# Reading an Interface: A Nanobody on a Secreted *Bauldia* Protein

The target is a secreted protein from the bacterium *Bauldia*. The surface the binder covers is a mixed one. Aromatic residues Tyr31, Tyr53, Trp85 and Tyr113 offer broad, partly greasy faces, while Glu54, Glu81 and Glu83 bring negative charge, and Arg87 adds a positive charge beside Trp85. A binder here has to satisfy both characters at once.

Target sequence: MMMRKLVSSVALLVMTAPAFAAEPFEGSWAYDCSIPAGDLVPTVIKDGKIVYYESECDIGSVTPVGTAGQAWKVTASCAGEGETWDRNMMLAVEVGNEGEPVQLIEVDLDAGYVVANRRCGD

The binder is a nanobody, a single antibody domain that reaches its target mainly through three loops, CDR1, CDR2 and CDR3. Residues are numbered sequentially along each chain.

Starting binder sequence: QVQLVESGGGLVQAGGSLRLSCAASGFPIIIASVYWYRQAPGKEREWVAAIKGYGGTTEYADSVKGRFTISRDNAKNTVYLQMNSLKPEDTAVYYCYVSWQAKYWGQGTQVTVSA

Predicted complex (target, then binder):
Amino acid sequence: MMMRKLVSSVALLVMTAPAFAAEPFEGSWAYDCSIPAGDLVPTVIKDGKIVYYESECDIGSVTPVGTAGQAWKVTASCAGEGETWDRNMMLAVEVGNEGEPVQLIEVDLDAGYVVANRRCGD
Amino acid sequence: QVQLVESGGGLVQAGGSLRLSCAASGFPIIIASVYWYRQAPGKEREWVAAIKGYGGTTEYADSVKGRFTISRDNAKNTVYLQMNSLKPEDTAVYYCYVSWQAKYWGQGTQVTVSA
Repeated sequence: MMMRKLVSSVALLVMTAPAFAAEPFEGSWAYDCSIPAGDLVPTVIKDGKIVYYESECDIGSVTPVGTAGQAWKVTASCAGEGETWDRNMMLAVEVGNEGEPVQLIEVDLDAGYVVANRRCGD
Repeated sequence: QVQLVESGGGLVQAGGSLRLSCAASGFPIIIASVYWYRQAPGKEREWVAAIKGYGGTTEYADSVKGRFTISRDNAKNTVYLQMNSLKPEDTAVYYCYVSWQAKYWGQGTQVTVSA
């Protein structure tokens, strides 16, 4: 009666994890990616964290804005230099001709500033 | 391009006052901690004052507490150092320093306090 599937289905499930596209806003970002790597400290967004030069934020909520998949409302809890604070942010990503992320727009909704960063390698 | 441009240095008599400016371009100053350093002839560069990013907490070297005040004008993207009750030992080149995605130094502005 029963031919049993082998373990192939198990291996299939495990091996697809690296195909996760990071959210389009994940990556290494800087105003000037031409700064030599030993001197550059990019903003890194990965694994639910935003890491800046002298601070780090834990991302709380991420809510898509609009339907294009290129903008989000983001909350975060940050710490640095002996202080803590909360942030309300907008993130938006500009994509290139092949859909690859090329620019990240960071808006701080409480402080009212905007920073544009380019996607840096690695 | 990120740039820091100091201004406001000059010659002043002891007991006088000067206000230094550090005008930043290429990033919003509110997101960075900004530091004033100074270097007198024949001495090592020393920290003077700091204003932290976001919350704006200020810190001062003991040698300048009560005489110097650091402040920030986010609309002008500029940090200031108000220097009062100046002493000859305050004579130095004053530098603005920022760490945001890289380390940035201004070119410095000379302060000379005559006895």

In the starting model, CDR1 lies against target Tyr113, and CDR2 reaches Trp85 and the nearby glutamates. In CDR3, Gln101 forms several hydrogen bonds, including a backbone-to-backbone one with target Val41. All structures and outcomes in these notes are computed estimates; no binding has been measured.

Each trial changes one binder residue in the best design so far. Before reading the outcome, try to predict it from the chemistry.

## Trial 1: Ser99 to Lys

Ser99 sits in CDR3, where it packs on target Tyr53 and hydrogen-bonds to target Glu54. The mutation replaces a short polar side chain with a long, positively charged one.

With Ser99 to Lys in place, the binder is predicted to bind the target far better, and it becomes the best design so far. Lys99 keeps the contact with Tyr53, packs on Glu54 and forms a salt bridge with it. The likely reason is charge: a positive side chain suits this acidic patch better than a neutral one.

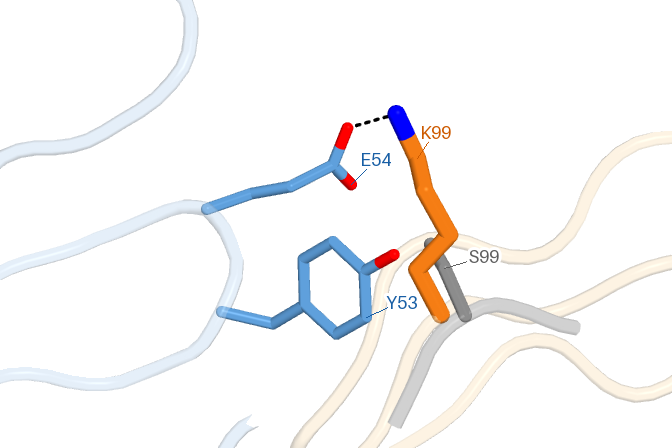
Ser99 to Lys beside target residues Tyr53 and Glu54, with the old side chain in gray, the new one in orange and the target's residues in blue. Only one of the repeated predictions is pictured each time, with dashes for its possible hydrogen bonds; a bond that most other predictions lack is treated as absent in the text.

## Trial 2: Gly55 to Thr

Gly55 is in CDR2 and has no side chain, so it makes no steady contact with the target. The mutation adds a small side chain with a hydroxyl and a methyl group.

The binder bearing Gly55 to Thr is predicted to outperform the best design so far, and it is carried forward. Thr55 hydrogen-bonds to target Glu83 and packs on Glu83 and Trp85. A small side chain that is part polar, part greasy probably suits this mixed spot.

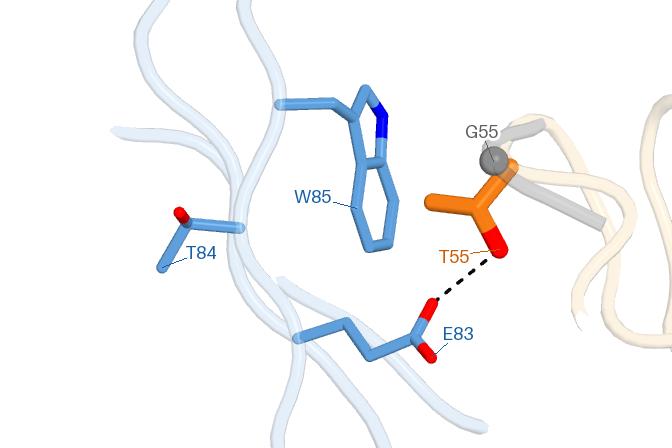
Gly55 to Thr beside target residues Glu83, Thr84 and Trp85.

## Trial 3: Ile30 to Phe

Ile30, in CDR1, packs on target Ala111 and Tyr113. The mutation exchanges a branched greasy side chain for an aromatic one.

What Ile30 to Phe does to predicted binding is leave it about as it is, so Ile30 stays. Phe30 packs on the same two target residues. Both side chains are hydrophobic, which may be all this spot asks for.

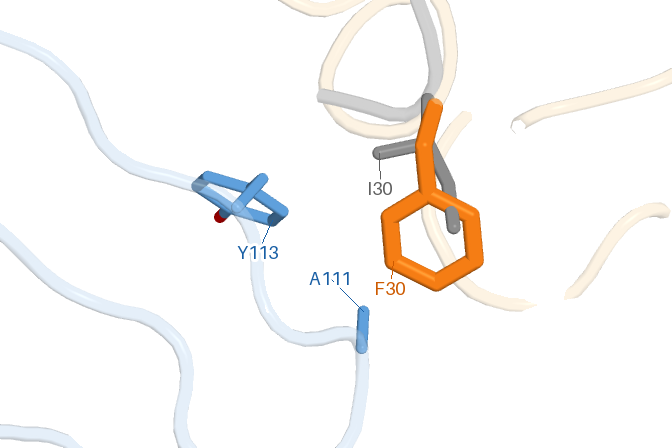
Ile30 to Phe beside target residues Ala111 and Tyr113.

## Trial 4: Tyr54 to Arg

Tyr54, in CDR2, packs on target Trp85, Arg87 and Tyr113, and hydrogen-bonds to Arg87 and Tyr113. The mutation swaps an aromatic ring for a flexible positive charge.

Tyr54 to Arg is predicted to disfavor binding to the target, and the best design so far stands. Arg54 still packs on Trp85, hydrogen-bonds to Tyr113 and gains a salt bridge with target Asp108, but it brings its charge close to Arg87. Repulsion between like charges, along with lost aromatic packing, may outweigh the new salt bridge.

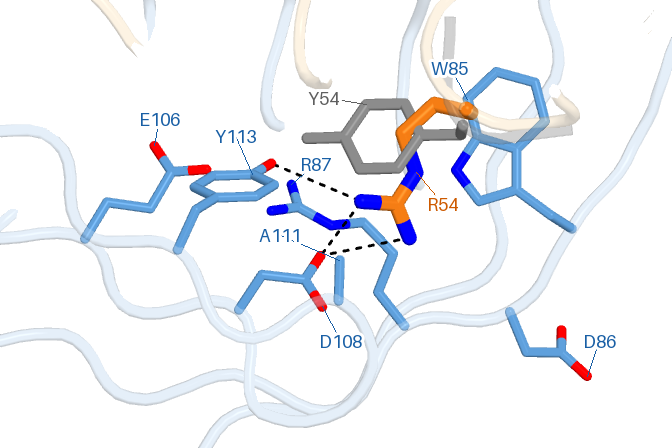
Tyr54 to Arg among target residues Trp85, Arg87, Asp108 and Tyr113.

## Trial 5: Lys103 to Arg

Lys103, in CDR3, makes only slight contact with target Tyr53. The mutation keeps the positive charge but changes the group that carries it.

With Lys103 to Arg in place, the binder is predicted to bind about equally well, so Lys103 is kept. Arg103 forms a salt bridge with target Asp39, yet this brings no clear gain. Lysine already supplies a positive charge here, which may be why so little changes.

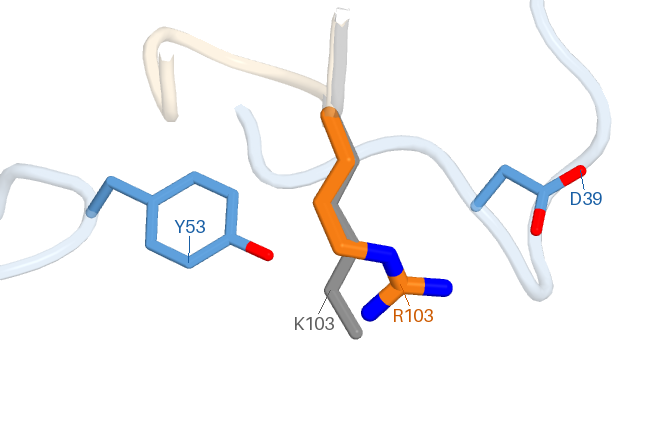
Lys103 to Arg beside target residues Asp39 and Tyr53.

## Trial 6: Gly53 to Leu

Gly53, in CDR2, has no steady contact with the target. The mutation adds a greasy side chain of moderate size.

The binder bearing Gly53 to Leu is predicted to outperform the best design so far and takes its place. Leu53 packs on target Glu81 and Trp85, and the backbone of binder Ser33 gains a hydrogen bond to Glu54. The salt bridge between binder Lys99 and Glu54 is no longer seen. Greasy contact with Trp85 is a plausible source of the gain.

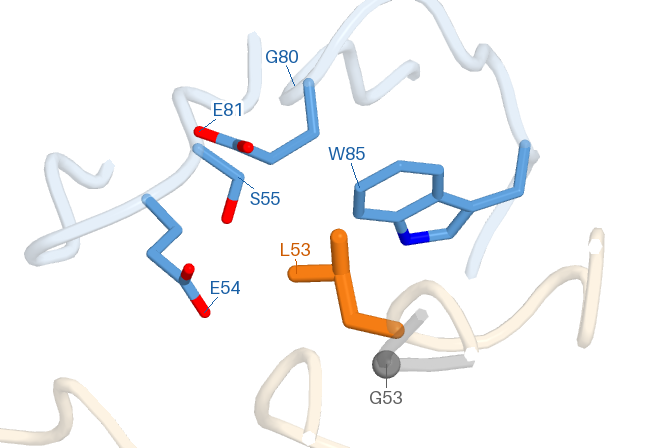
Gly53 to Leu beside target residues Glu81 and Trp85.

## Trial 7: Trp100 to Tyr

Trp100, in CDR3, packs on target Tyr31 and Val115. The mutation keeps an aromatic ring but makes it smaller and adds a hydroxyl.

What Trp100 to Tyr does to predicted binding is leave it about the same, and Trp100 stays. Tyr100 touches its target neighbors only lightly, while binder Tyr104 now packs on and hydrogen-bonds to Tyr31. Those new contacts may make up for the lost packing.

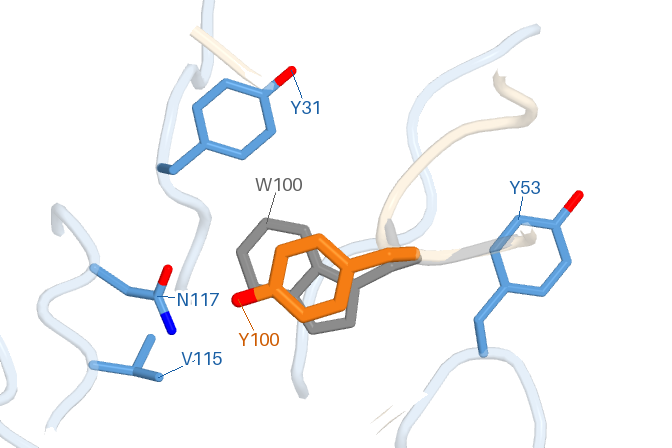
Trp100 to Tyr near target residues Tyr31, Tyr53, Val115 and Asn117.

## Trial 8: Tyr54 to Arg, with Leu53 present

This mutation appeared in Trial 4, but its neighbor at position 53 is now leucine instead of glycine. Tyr54 still packs on target Trp85, Arg87 and Tyr113 and hydrogen-bonds to Arg87 and Tyr113.

This time, Tyr54 to Arg has a roughly neutral predicted influence on binding to the target, so Tyr54 remains. Arg54 again packs on Trp85, pairs with Asp108 and sits close to Arg87. Binder Lys99 regains its salt bridge with Glu54, while Thr55 loses its hydrogen bond to Glu83. Attraction and repulsion may nearly cancel, with the balance depending on the surroundings.

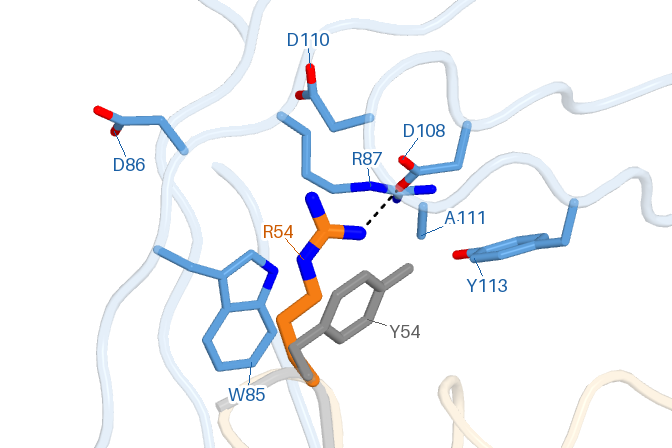
Tyr54 to Arg, with Leu53 present, among target residues Trp85, Arg87, Asp108 and Tyr113.

## Trial 9: Ala102 to Trp

Ala102, in CDR3, packs on target Ile35 with its single methyl group. The mutation installs the largest natural side chain.

With Ala102 to Trp in place, the binder is predicted to bind the target worse, and Ala102 is retained. Trp102 packs on both Ile35 and Asp39, so its own contacts do not explain the setback. Elsewhere, hydrogen bonds from binder Tyr35 and the Ser33 backbone to Glu54 are lost, though others appear. The bulk may fit poorly, but that is tentative.

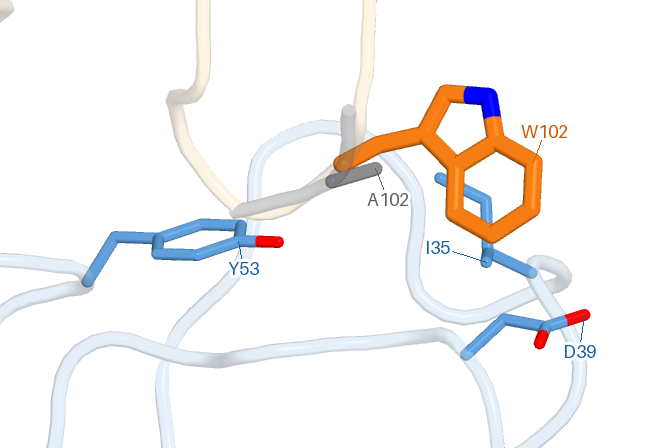
Ala102 to Trp near target residues Ile35, Asp39 and Tyr53.

## Trial 10: Lys99 to Arg

Lys99, introduced in Trial 1, now packs on target Tyr53 and Glu54. The mutation retains its positive charge.

The binder bearing Lys99 to Arg is predicted to perform like the best design so far, which remains unchanged. Arg99 keeps both packing contacts and forms salt bridges with Glu54 and Glu81. Either positive side chain seems to suit the acidic surroundings, and the extra salt bridge brings no clear advantage.

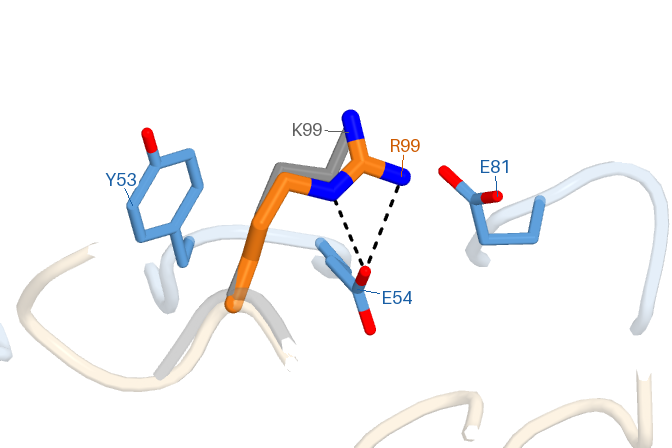
Lys99 to Arg beside target residues Tyr53, Glu54 and Glu81.

## Trial 11: Ser33 to Tyr

Ser33, in CDR1, hydrogen-bonds to target Glu54 through its backbone. The mutation puts a large aromatic side chain where a small one was.

What Ser33 to Tyr does to binding, by prediction, is weaken it, so Ser33 stays. Tyr33 packs on Glu54 and Glu81 and hydrogen-bonds to the backbone of Glu54. However, binder Tyr35 loses its hydrogen bonds to both glutamates, and Leu53 no longer packs on Glu81. The larger side chain may be displacing useful neighbors.

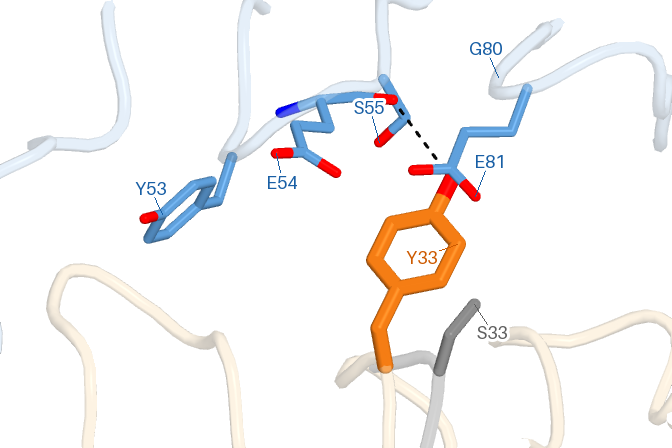
Ser33 to Tyr beside target residues Glu54 and Glu81.

## Trial 12: Thr55 to Ser

Thr55, introduced in Trial 2, hydrogen-bonds to target Glu83 and packs on it. The mutation removes a methyl group but keeps the hydroxyl.

Thr55 to Ser has a roughly neutral predicted influence on binding to the target, and Thr55 is kept. Ser55 preserves both contacts with Glu83. The shared hydroxyl probably matters more here than the methyl.

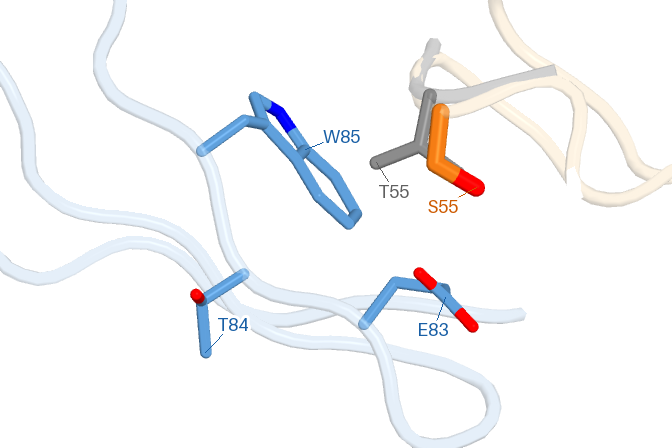
Thr55 to Ser beside target residues Glu83, Thr84 and Trp85.

## Trial 13: Ala102 to Arg

Ala102 again starts from its small packing contact with target Ile35. This mutation adds length and positive charge.

With Ala102 to Arg in place, the binder is predicted to bind about the same, so Ala102 stays. Arg102 still packs on Ile35 and adds a salt bridge with Asp39. The opposite charges are well matched, but any benefit may be offset by costs that the contacts do not show.

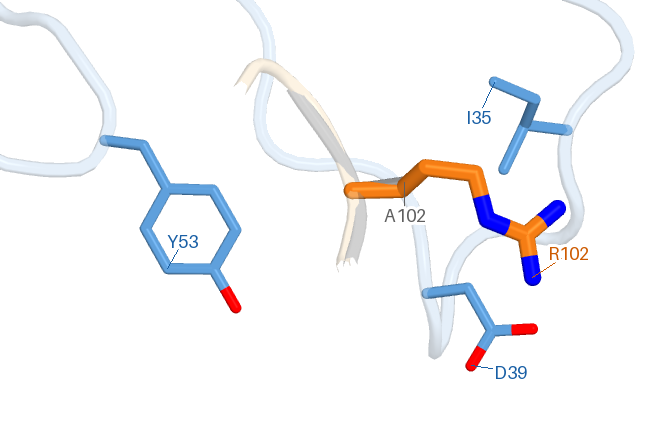
Ala102 to Arg beside target residues Ile35 and Asp39.

## Trial 14: Thr55 to Tyr

Thr55 holds target Glu83 through a hydrogen bond and packing. The mutation keeps a hydroxyl but places it on a bulky aromatic ring.

The binder bearing Thr55 to Tyr is predicted to underperform the best design so far, and Thr55 remains. Tyr55 packs on Trp85 but loses both contacts with Glu83, and binder Lys52 loses its salt bridge with Glu83 as well. Size is the likely problem, since the smaller serine kept the link to Glu83.

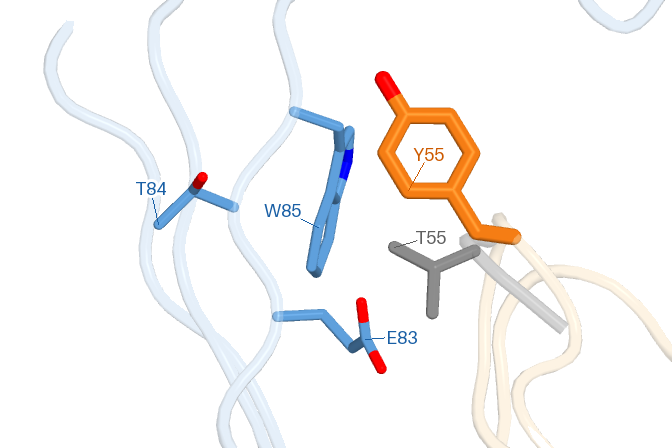
Thr55 to Tyr beside target residues Glu83, Thr84 and Trp85.

## Trial 15: Gly26 to Tyr

Gly26, at the start of CDR1, makes only a glancing contact with target Tyr31. The mutation adds a large aromatic side chain.

What Gly26 to Tyr does to predicted binding is leave it much as it was, so Gly26 is kept. Tyr26 packs on Tyr31 and hydrogen-bonds to the backbone of target Ala116, while binder Tyr35 loses its hydrogen bond to Glu54. The contacts do not settle why the additions bring no net gain.

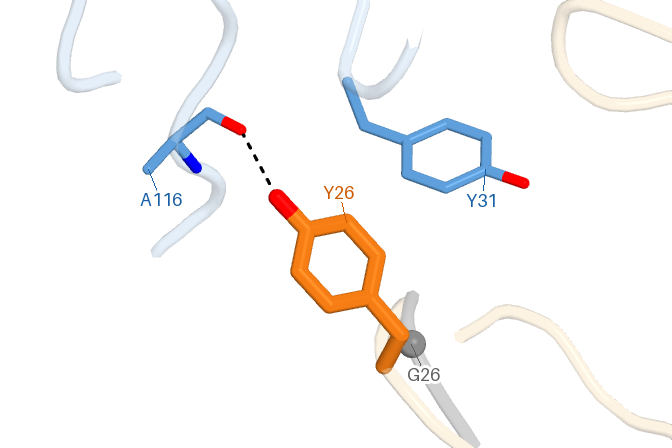
Gly26 to Tyr beside target residues Tyr31 and Ala116.

## Trial 16: Ile31 to Ala

Ile31, in CDR1, packs on target Tyr113. The mutation trims it to a single methyl group.

Ile31 to Ala is predicted to favor binding to the target, and it becomes the best design so far. Ala31 hardly reaches Tyr113. Elsewhere, binder Lys103 packs on Tyr53 and Tyr104 hydrogen-bonds to Tyr31, while Tyr35 loses its hydrogen bond to Glu54. Less crowding in CDR1 is one possible reason, but the contacts do not establish it.

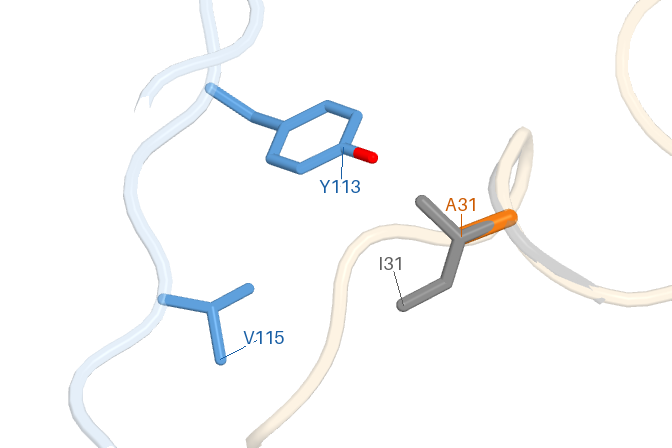
Ile31 to Ala near target residues Tyr113 and Val115.

## The final design

The overall best design carries four mutations: Ile31 to Ala, Gly53 to Leu, Gly55 to Thr and Ser99 to Lys. Together they are predicted to make it far better than the starting binder.

Final binder sequence: QVQLVESGGGLVQAGGSLRLSCAASGFPIIAASVYWYRQAPGKEREWVAAIKLYTGTTEYADSVKGRFTISRDNAKNTVYLQMNSLKPEDTAVYYCYVKWQAKYWGQGTQVTVSA

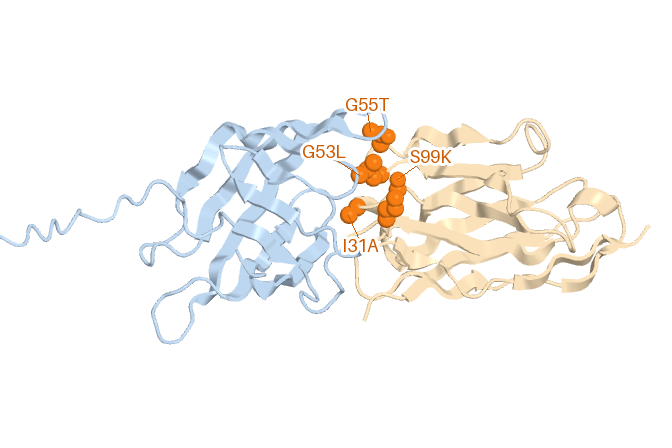
The whole final complex, with the target in pale blue, the binder in pale orange and the side chains that differ from the start as orange spheres.

## What this target wants from a binder

The predictions favor a positive side chain at position 99, near target Glu54. Lysine brings the large gain over serine, and arginine does about as well. A lasting salt bridge seems unnecessary, since it comes and goes between models.

In CDR2, they favor leucine over glycine at position 53, against Trp85 and Glu81, and a small hydroxyl-bearing residue at 55, near Glu83. Threonine and serine are comparable there, while tyrosine is too large a step. At 54, tyrosine is the safer choice: arginine is worse in one setting and neutral in another, and it lies close to Arg87.

In CDR1, a hydrophobic residue suits position 30, small serine is preferred to tyrosine at 33, and alanine is preferred to isoleucine at 31 for reasons that remain open. In CDR3, an aromatic residue serves at 100 and a positive one at 103. Gln101 was never varied, but its many hydrogen bonds argue for leaving it alone. At 102, alanine suffices, arginine adds no clear gain and tryptophan is best avoided.

The broader lesson is to match the acidic patches with positive charge, cover Trp85 with modest greasy contact, and be wary of bulk. A new contact counts only if it costs less elsewhere than it brings.